The target was a DUF3224 domain-containing protein.

Target sequence: MNPTSPTGNPTSPTGQTGPTRASGTFTVAAFEPTSLEPDPAVETALPVTVATMEKRYEGEVNGRSATLFTSAYDTGAGTGTYVAMESFEGTLAGRAGTFNFVHAASTTAGSGRLGEYFTVVPGSGTGELAGITGGGGLAVDEDGTHRVWFDYALGD

Starting binder: MRRRRRSDDDEVRAARRRLLRSLQVALAAYDVDGGDPEILRKAIRIYARLLGVDIDPAAFTPADWLRLLARIRRQFNRLREQLRRAARR

Structure prediction before any mutation:
Amino acid sequence: MNPTSPTGNPTSPTGQTGPTRASGTFTVAAFEPTSLEPDPAVETALPVTVATMEKRYEGEVNGRSATLFTSAYDTGAGTGTYVAMESFEGTLAGRAGTFNFVHAASTTAGSGRLGEYFTVVPGSGTGELAGITGGGGLAVDEDGTHRVWFDYALGD
Amino acid sequence: MRRRRRSDDDEVRAARRRLLRSLQVALAAYDVDGGDPEILRKAIRIYARLLGVDIDPAAFTPADWLRLLARIRRQFNRLREQLRRAARR
């Protein structure tokens, strides 16, 4: 008799094995445009530009991140696309470690964020966050508070 | 004389191009983040340097900064085109 194979795993549709959410707020502690450009260059209507950014987090997401923020953006129209790759250091719901995450979106004038993408980079976790995977999101409250959340799982 | 003048013009154009790219990415990040104050202050300092004006951030209310930001957006394409034309010469 094999007691472990047929009973629990495939018939347990509960959220117990699904992602765990950690939520927090953040502010930008530093923002620095860079001179980095594509090389060799390809001229388009919208130059590719890069900045670095440091964010500080409070809440169930607690710590800091360092960001490479890239974009091609029409400043006059308020439209364009960005990609941000971040390195996080701190805690998620008390679990200490580091990991990378990436997010991207397009903006249209007055439309907010379109085509949002937000993913933890698999294999990037360390410490108590080793094996972290998942996604998350960003929002801004009416009072200007910047929110982040991770919907994550730890491997094994 | 002439050689000195041409080299100085190239350096000025390069510096202004870098400031315009810096302003572009700052405003992109500002819009993406939904209005972070640190990014806004950086964008306005870059704009002040680009135009050679003296802006005292401590004298501005949040509404003053938003009005200045709206002006920057309207003028950005004009400034970029100005530099593009100068580079073709």

All structures here were predicted, and every verdict on binding was computed from them rather than measured.

The first mutant changed the binder's second helix with p.Glu38Tyr and p.Lys42Thr. Glu38 had rested against target Val28, while Lys42 had touched target Phe31 and Pro33 and formed a salt bridge with Glu32. The predicted change in binding was essentially none, so the starting design remained the baseline. Tyr38 spread along the target strand from Val28 to Phe31, but Thr42 kept only Phe31. The added packing may have offset the lost salt bridge.

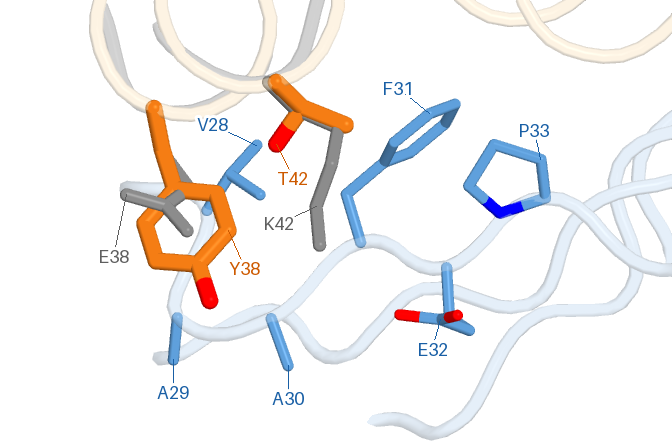
Binder changes p.Glu38Tyr and p.Lys42Thr, with old side chains in gray, new ones in orange and target Val28 through Pro33 in blue. In every panel, a dashed line is a polar contact in that particular model; only those that persist from model to model count as bonds in the text.

Next came p.Val32Phe in the first helix and p.Asn77Leu in the third. Val32 had contacted target Phe69 and Tyr82, and Asn77 had only grazed Asp74 and Gly76. The pair was predicted to improve binding and became the baseline. Phe32 reached target Tyr73, Gly80, Thr81, Tyr82, Ser106 and Thr107, keeping its backbone hydrogen bond to Arg113, while Leu77 settled against Gly76. The ring plausibly covered a patch of sheet too broad for valine, although neither change was tested alone.

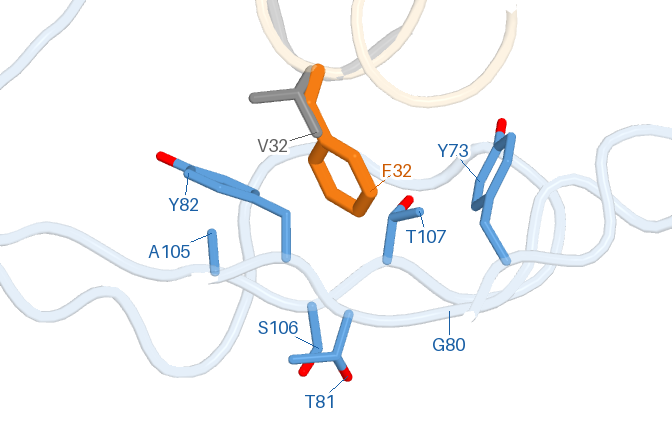
The p.Val32Phe change beside target Tyr73, Gly80, Tyr82 and Thr107.

The following mutant combined p.Ala26Val, p.Ala29Gly, p.Glu38Gln and p.Arg84Glu. On the target, both alanines had touched Phe31, Ala29 had also met Phe69, Glu38 had contacted Val28, and Arg84 had hydrogen-bonded to the Ala45 backbone. The short version was worse predicted binding, so the baseline stayed. Val26 added target Pro33 and Gln38 bonded to the backbone of target Ala29, but Gly29 made little contact and Glu84 none that lasted. Losing the arginine's hydrogen bond may have contributed.

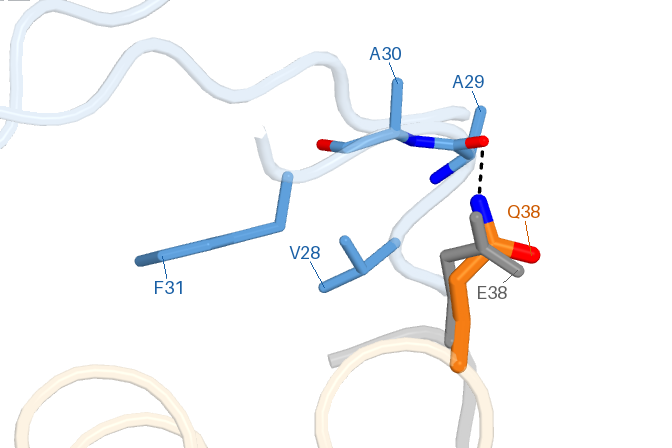
The p.Glu38Gln change beside target Val28 through Phe31.

Another mutant paired p.Arg21Leu with p.Phe32Glu. Arg21 had formed a salt bridge with target Glu37, touched Thr49 and bonded to the Val48 backbone, and Phe32 had covered the patch around Tyr82. Per the model, recognition of the target was severely impaired, and both changes were dropped. Leu21 packed against target Glu37, Pro47 and Thr49 without either polar bond, while Glu32 packed against just Phe69 and Tyr82. Placing a carboxylate among aromatic rings probably compounded the loss of the salt bridge.

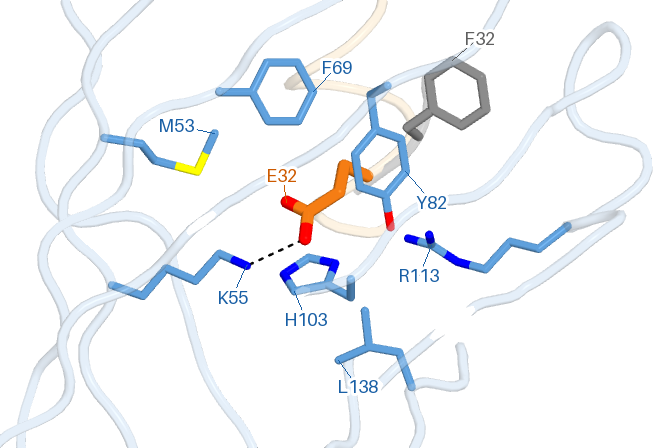
The p.Phe32Glu change near target Phe69, Tyr82 and Arg113.

Then came p.Gln24Asp and p.Phe32Val. Gln24 had hydrogen-bonded to the backbone of target Pro47, and Phe32 had spanned Tyr73, Tyr82 and Thr107. With these changes the complex was expected to be less stable, so neither was kept. Asp24 touched target Thr49 without making that bond, and Val32 returned to Phe69 and Tyr82. Both shorter side chains seemed to lack reach, and aspartate also lacked glutamine's hydrogen-bond donor.

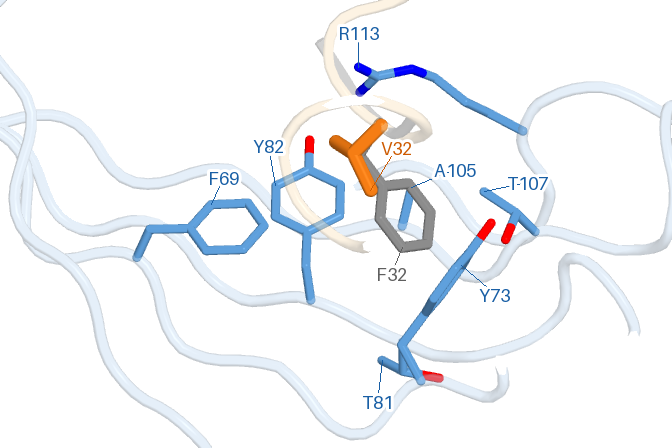
The p.Phe32Val change near target Phe69, Tyr73, Tyr82 and Thr107.

The next pair was p.Gln24Tyr and p.Ala29Tyr, replacing the glutamine bonded to target Pro47 and the alanine facing Phe31 and Phe69. Predicted affinity was far lower than for the baseline, which stood. Tyr24 touched target Pro47, Thr49 and Tyr73, and Tyr29 added Val28 and Met53, but binder Asp36 and Glu38 both lost hold of target Val28. A large ring at position 29 may have wedged that edge of the interface apart.

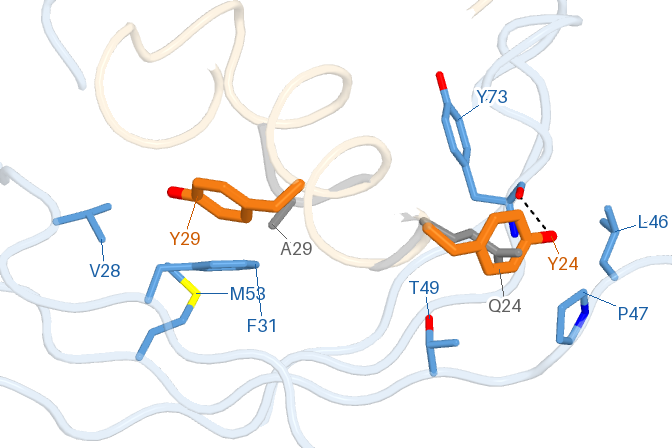
The p.Ala29Tyr and p.Gln24Tyr changes with target Val28, Phe31, Pro47 and Tyr73.

A further mutant put p.Gln24His, p.Ala28Leu, p.Asp31Leu and p.Phe32Ile into the first helix. Gln24 had bonded to target Pro47, and the other three had all touched Tyr73, with Asp31 hydrogen-bonding to it and Ala28 also meeting Phe69. The computed effect was a large decrease in binding, and the set was discarded. The binder could not be placed reliably, leaving no new contacts to interpret. Crowding at position 28 was one possible cause.

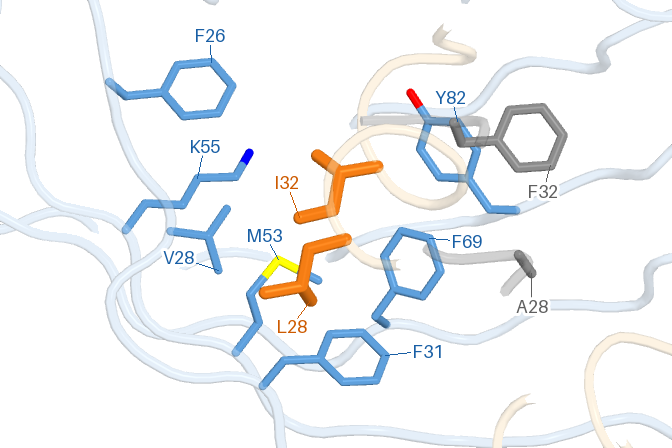
The p.Phe32Ile and p.Ala28Leu changes with target Phe31, Met53, Phe69 and Tyr82.

After that came p.Ala29Leu, p.Phe32Val, p.Arg73Tyr and p.Leu77Phe. On the target, Ala29 had faced Phe31 and Phe69, Phe32 had covered the Tyr82 patch, Arg73 had hydrogen-bonded to Thr75, and Leu77 had touched Gly76. These changes were predicted to impair binding badly and were not retained. Again no dependable arrangement of the complex emerged, so contacts could not explain the result, though it fitted the idea of limited room at position 29.

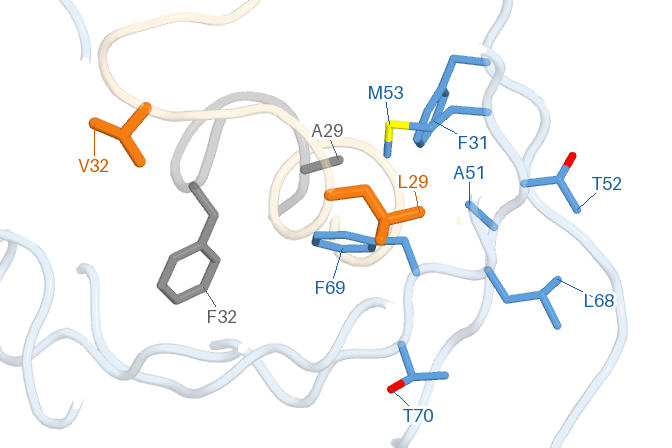
The p.Phe32Val and p.Ala29Leu changes, with the mutant laid onto the baseline's pose, near target Phe31, Met53 and Phe69.

The next set was p.Ser22Ala, p.Asp36Leu, p.Arg80Gln and p.Arg84Lys. Ser22 had touched target Pro33, and Asp36, in a binder loop, had bonded to the target's Val28 backbone. Arg80 had formed a salt bridge with target Asp74, and Arg84 had bonded to Ala45. In short, modelled binding was worse, and the baseline held. Ala22 kept target Pro33 and Leu36 lay against Val28 and His146, but Gln80 and Lys84 only brushed the surface. The packing apparently did not repay the lost polar bonds.

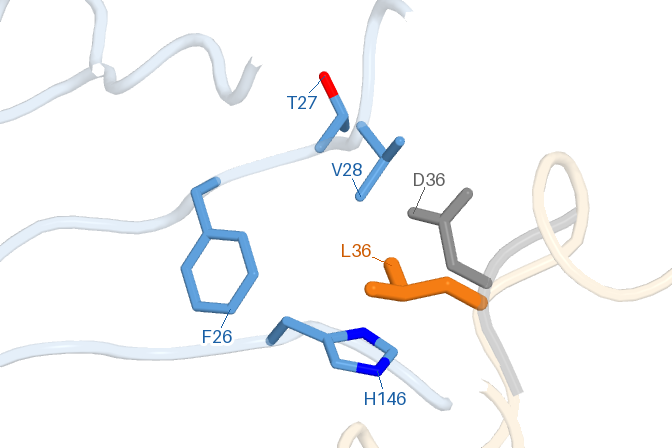
The p.Asp36Leu change beside target Phe26, Val28 and His146.

Another mutant introduced p.Asp33Pro and p.Glu38Pro. Asp33 had touched target His146 and bonded to it through its own backbone, and Glu38 had contacted Val28. According to the model, recognition suffered greatly, so both were dropped. Pro33 only skimmed target Val140 and His146, Pro38 had no stable contact, and binder Gln24 lost its bond to target Pro47. Lacking a backbone amide hydrogen, the prolines may have distorted the helices near their connecting loop.

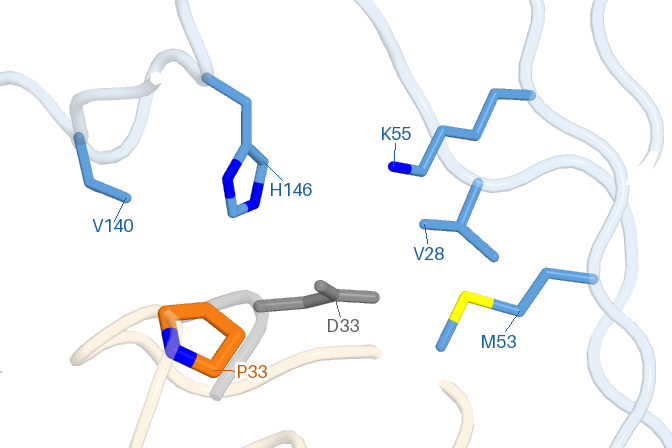
The p.Asp33Pro change near target Met53, Val140 and His146.

Then p.Ser22Met, p.Ala29Gly, p.Asp33Tyr and p.Lys42Ala were tried together. The old residues' target partners had been Pro33 for Ser22, Phe31 and Phe69 for Ala29, His146 for Asp33, and Phe31, Glu32 and Pro33 for Lys42. With these changes the complex was expected to be more stable, and all four entered the baseline. Tyr33 nestled among target Phe26, Met53, Lys55, Phe69 and His146 and hydrogen-bonded to Lys55. Met22 added target Thr34, Ala42 kept Phe31, and Gly29 made little contact. Tyrosine plausibly suited a largely hydrophobic pocket with a polar partner for its hydroxyl, but its share of the gain was not isolated.

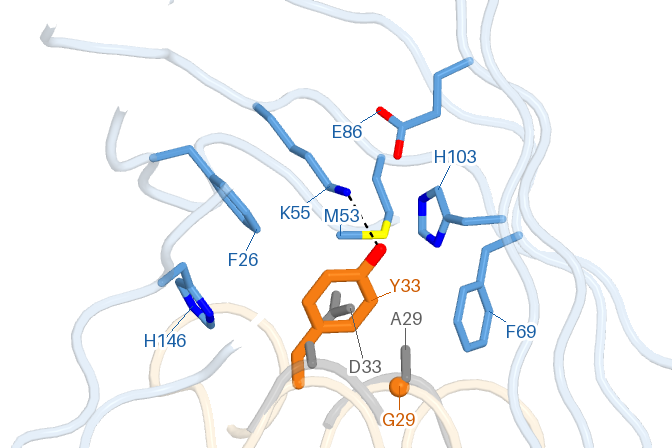
The p.Asp33Tyr and p.Ala29Gly changes with target Phe26, Met53, Lys55, Phe69 and His146.

On that background came p.Asp31His and p.Glu38Val. Asp31 had hydrogen-bonded to target Tyr73, and Glu38 had lain along target Val28, Ala29 and Ala30. Computed affinity was lower than the baseline's, and neither change was kept. His31 still touched target Tyr73 and added Gly110, but bonded to Thr107 instead, while Val38 retained only Val28. Binder Arg45 and Arg73 also lost hydrogen bonds to the target, suggesting a shift in how the helices sat.

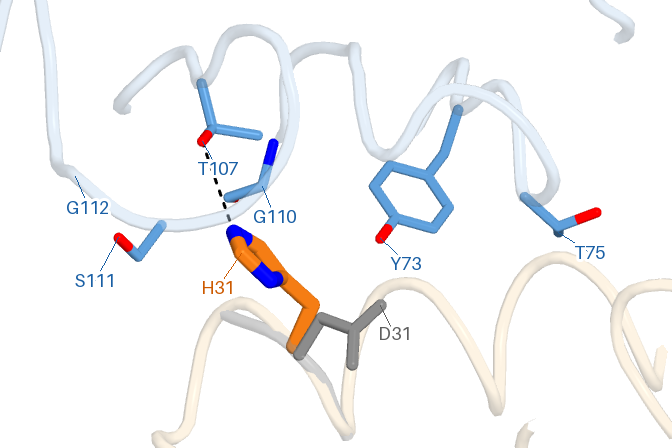
The p.Asp31His change near target Tyr73, Thr107 and Gly110.

The following mutant carried p.Val12Ala, p.Met22Ser, p.Tyr33Gln and p.Ala58Ser. Val12 and Ala58 had made no lasting contact, Met22 had touched target Pro33 and Thr34, and Tyr33 had occupied the pocket by Met53. The brief verdict was weaker predicted binding, leaving the baseline in place. Ser22 kept only target Pro33, Gln33 scarcely engaged the pocket, and Ala12 and Ser58 stayed out of contact. Reduced packing at positions 22 and 33 was the likeliest explanation.

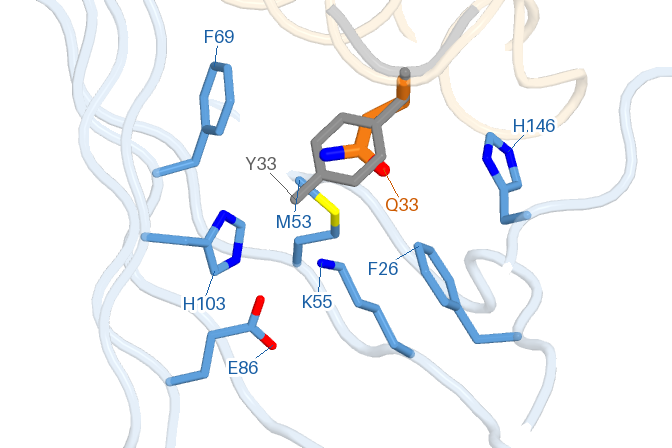
The p.Tyr33Gln change with target Phe26, Met53, Lys55 and His146.

Next were p.Arg17Tyr, p.Tyr33Val, p.Ala42Glu and p.Arg80Lys. Arg17 had lacked a steady partner, Tyr33 had filled its pocket and bonded to target Lys55, Ala42 had touched Phe31, and Arg80 had paired with Asp74. This combination was predicted to weaken binding sharply and was discarded. Val33 packed against target Met53 alone, with a backbone bond to His146. Tyr17 grazed target Glu37, Glu42 kept Phe31, and Lys80 traded the salt bridge for a bond to the Ala45 backbone. The underfilled pocket and lost charge pair probably both mattered.

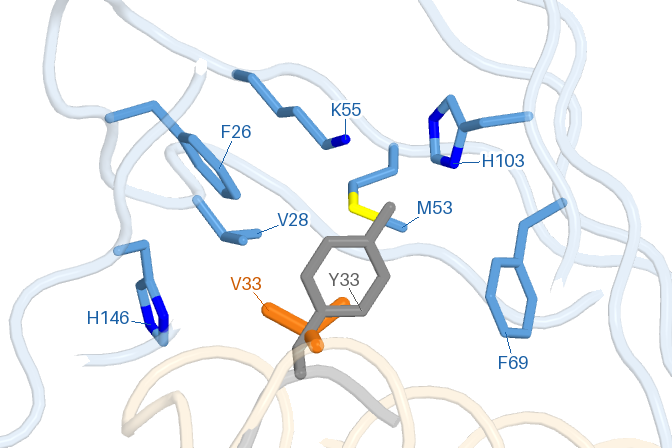
The p.Tyr33Val change with target Phe26, Met53, Phe69 and His146.

Another pair was p.Gln24Asn and p.Asp31His. Gln24 had bonded to target Pro47 while lying against it, Thr49 and Tyr73, and Asp31 had bonded to Tyr73. The model indicated poorer recognition, so the baseline remained. Asn24 bonded to the target's Tyr73 backbone and His31 to Thr107 and the Ser111 backbone, but binder Phe32 lost target Tyr73 and Gly80. The new hydrogen bonds seemingly failed to replace the original network and its packing.

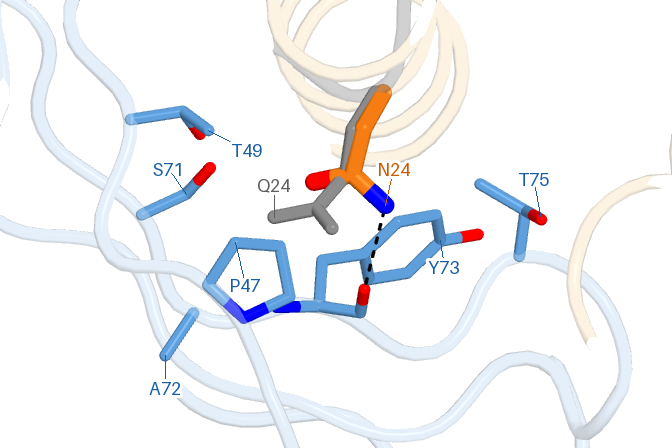
The p.Gln24Asn change near target Pro47, Thr49 and Tyr73.

A further set comprised p.Gln24Ala, p.Arg45Val, p.Phe76His and p.Leu77Arg. On the target, Gln24 had engaged Pro47, Thr49 and Tyr73, and Arg45 had held Glu32 and the Phe31 backbone. Phe76 and Leu77 had covered target Thr75, with Leu77 also on Gly76. The resulting complex was expected to be less stable, and the set was dropped. His76 gained a hydrogen bond to target Thr75, but Ala24 hardly reached the surface, and Val45 and Arg77 made no stable contacts. Losses across all three helices probably outweighed that bond.

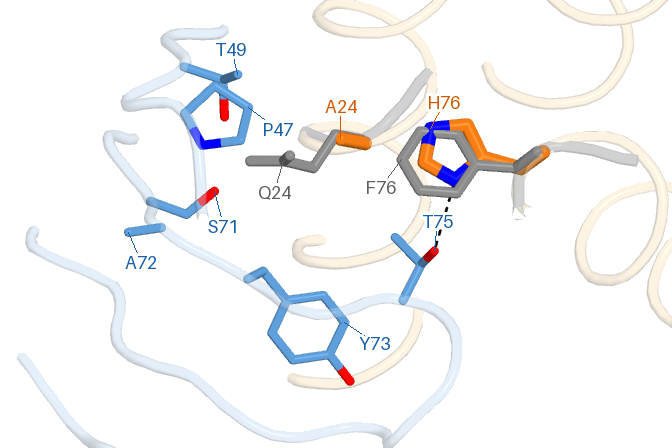
The p.Gln24Ala and p.Phe76His changes near target Pro47, Tyr73 and Thr75.

Then came p.Glu38Val with p.Arg89Gln. Glu38 had contacted target Val28 through Ala30, while Arg89, at the binder's tail, had no steady partner. Predicted affinity was similar to that of the baseline, which was retained. Val38 touched target Val28 and Ala30, and Gln89 remained free. Valine thus appeared tolerable here, pointing to p.Asp31His as the likelier problem in its earlier pairing with p.Glu38Val.

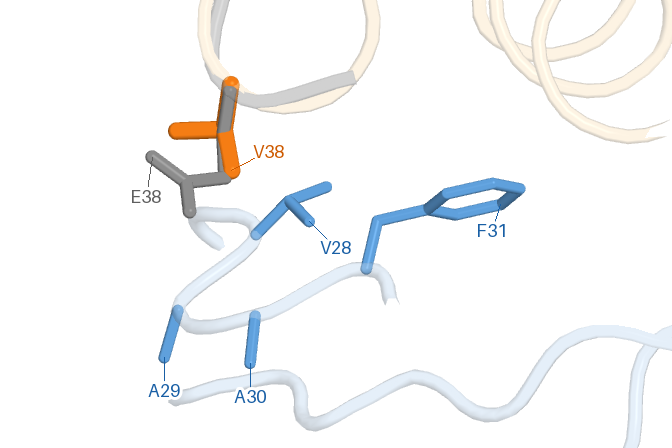
The p.Glu38Val change beside target Val28 through Phe31.

The best design overall carried p.Ser22Met, p.Ala29Gly, p.Val32Phe, p.Asp33Tyr, p.Lys42Ala and p.Asn77Leu. It was predicted to bind far better than the starting binder, with a confidently modelled interface.

Final binder: MRRRRRSDDDEVRAARRRLLRMLQVALAGYDFYGGDPEILRAAIRIYARLLGVDIDPAAFTPADWLRLLARIRRQFLRLREQLRRAARR

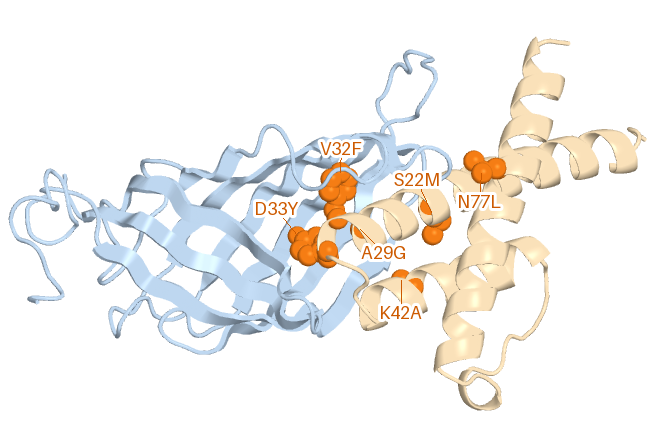
The whole final complex, with the target in pale blue, the binder in pale orange and side chains that differ from the start as orange spheres.

The predictions favored a first helix that presented two neighboring aromatics to the target's sheet: Phe32 for the patch around target Tyr73, Tyr82 and Thr107, and Tyr33 for the pocket of Phe26, Met53, Lys55, Phe69 and His146. Every mutant that replaced either fared worse, though always alongside other changes. Around them, the preferred binder kept Gln24 and Asp31 for hydrogen bonds to target Pro47 and Tyr73, small residues at 28 and 29, and methionine at 22 against target Pro33 and Thr34.

At the edges, the predictions favored hydrophobic Phe76 and Leu77 over the target's Thr75 loop, and arginines at 45, 80 and 84 facing target Glu32, Asp74 and the Ala45 backbone. Binder positions 38 and 42 looked more forgiving. The choices to avoid were bulk at 28 or 29, smaller or charged replacements for the two aromatics, prolines flanking the loop after the first helix, and swaps that gave up the hydrogen bonds of Gln24 or Asp31.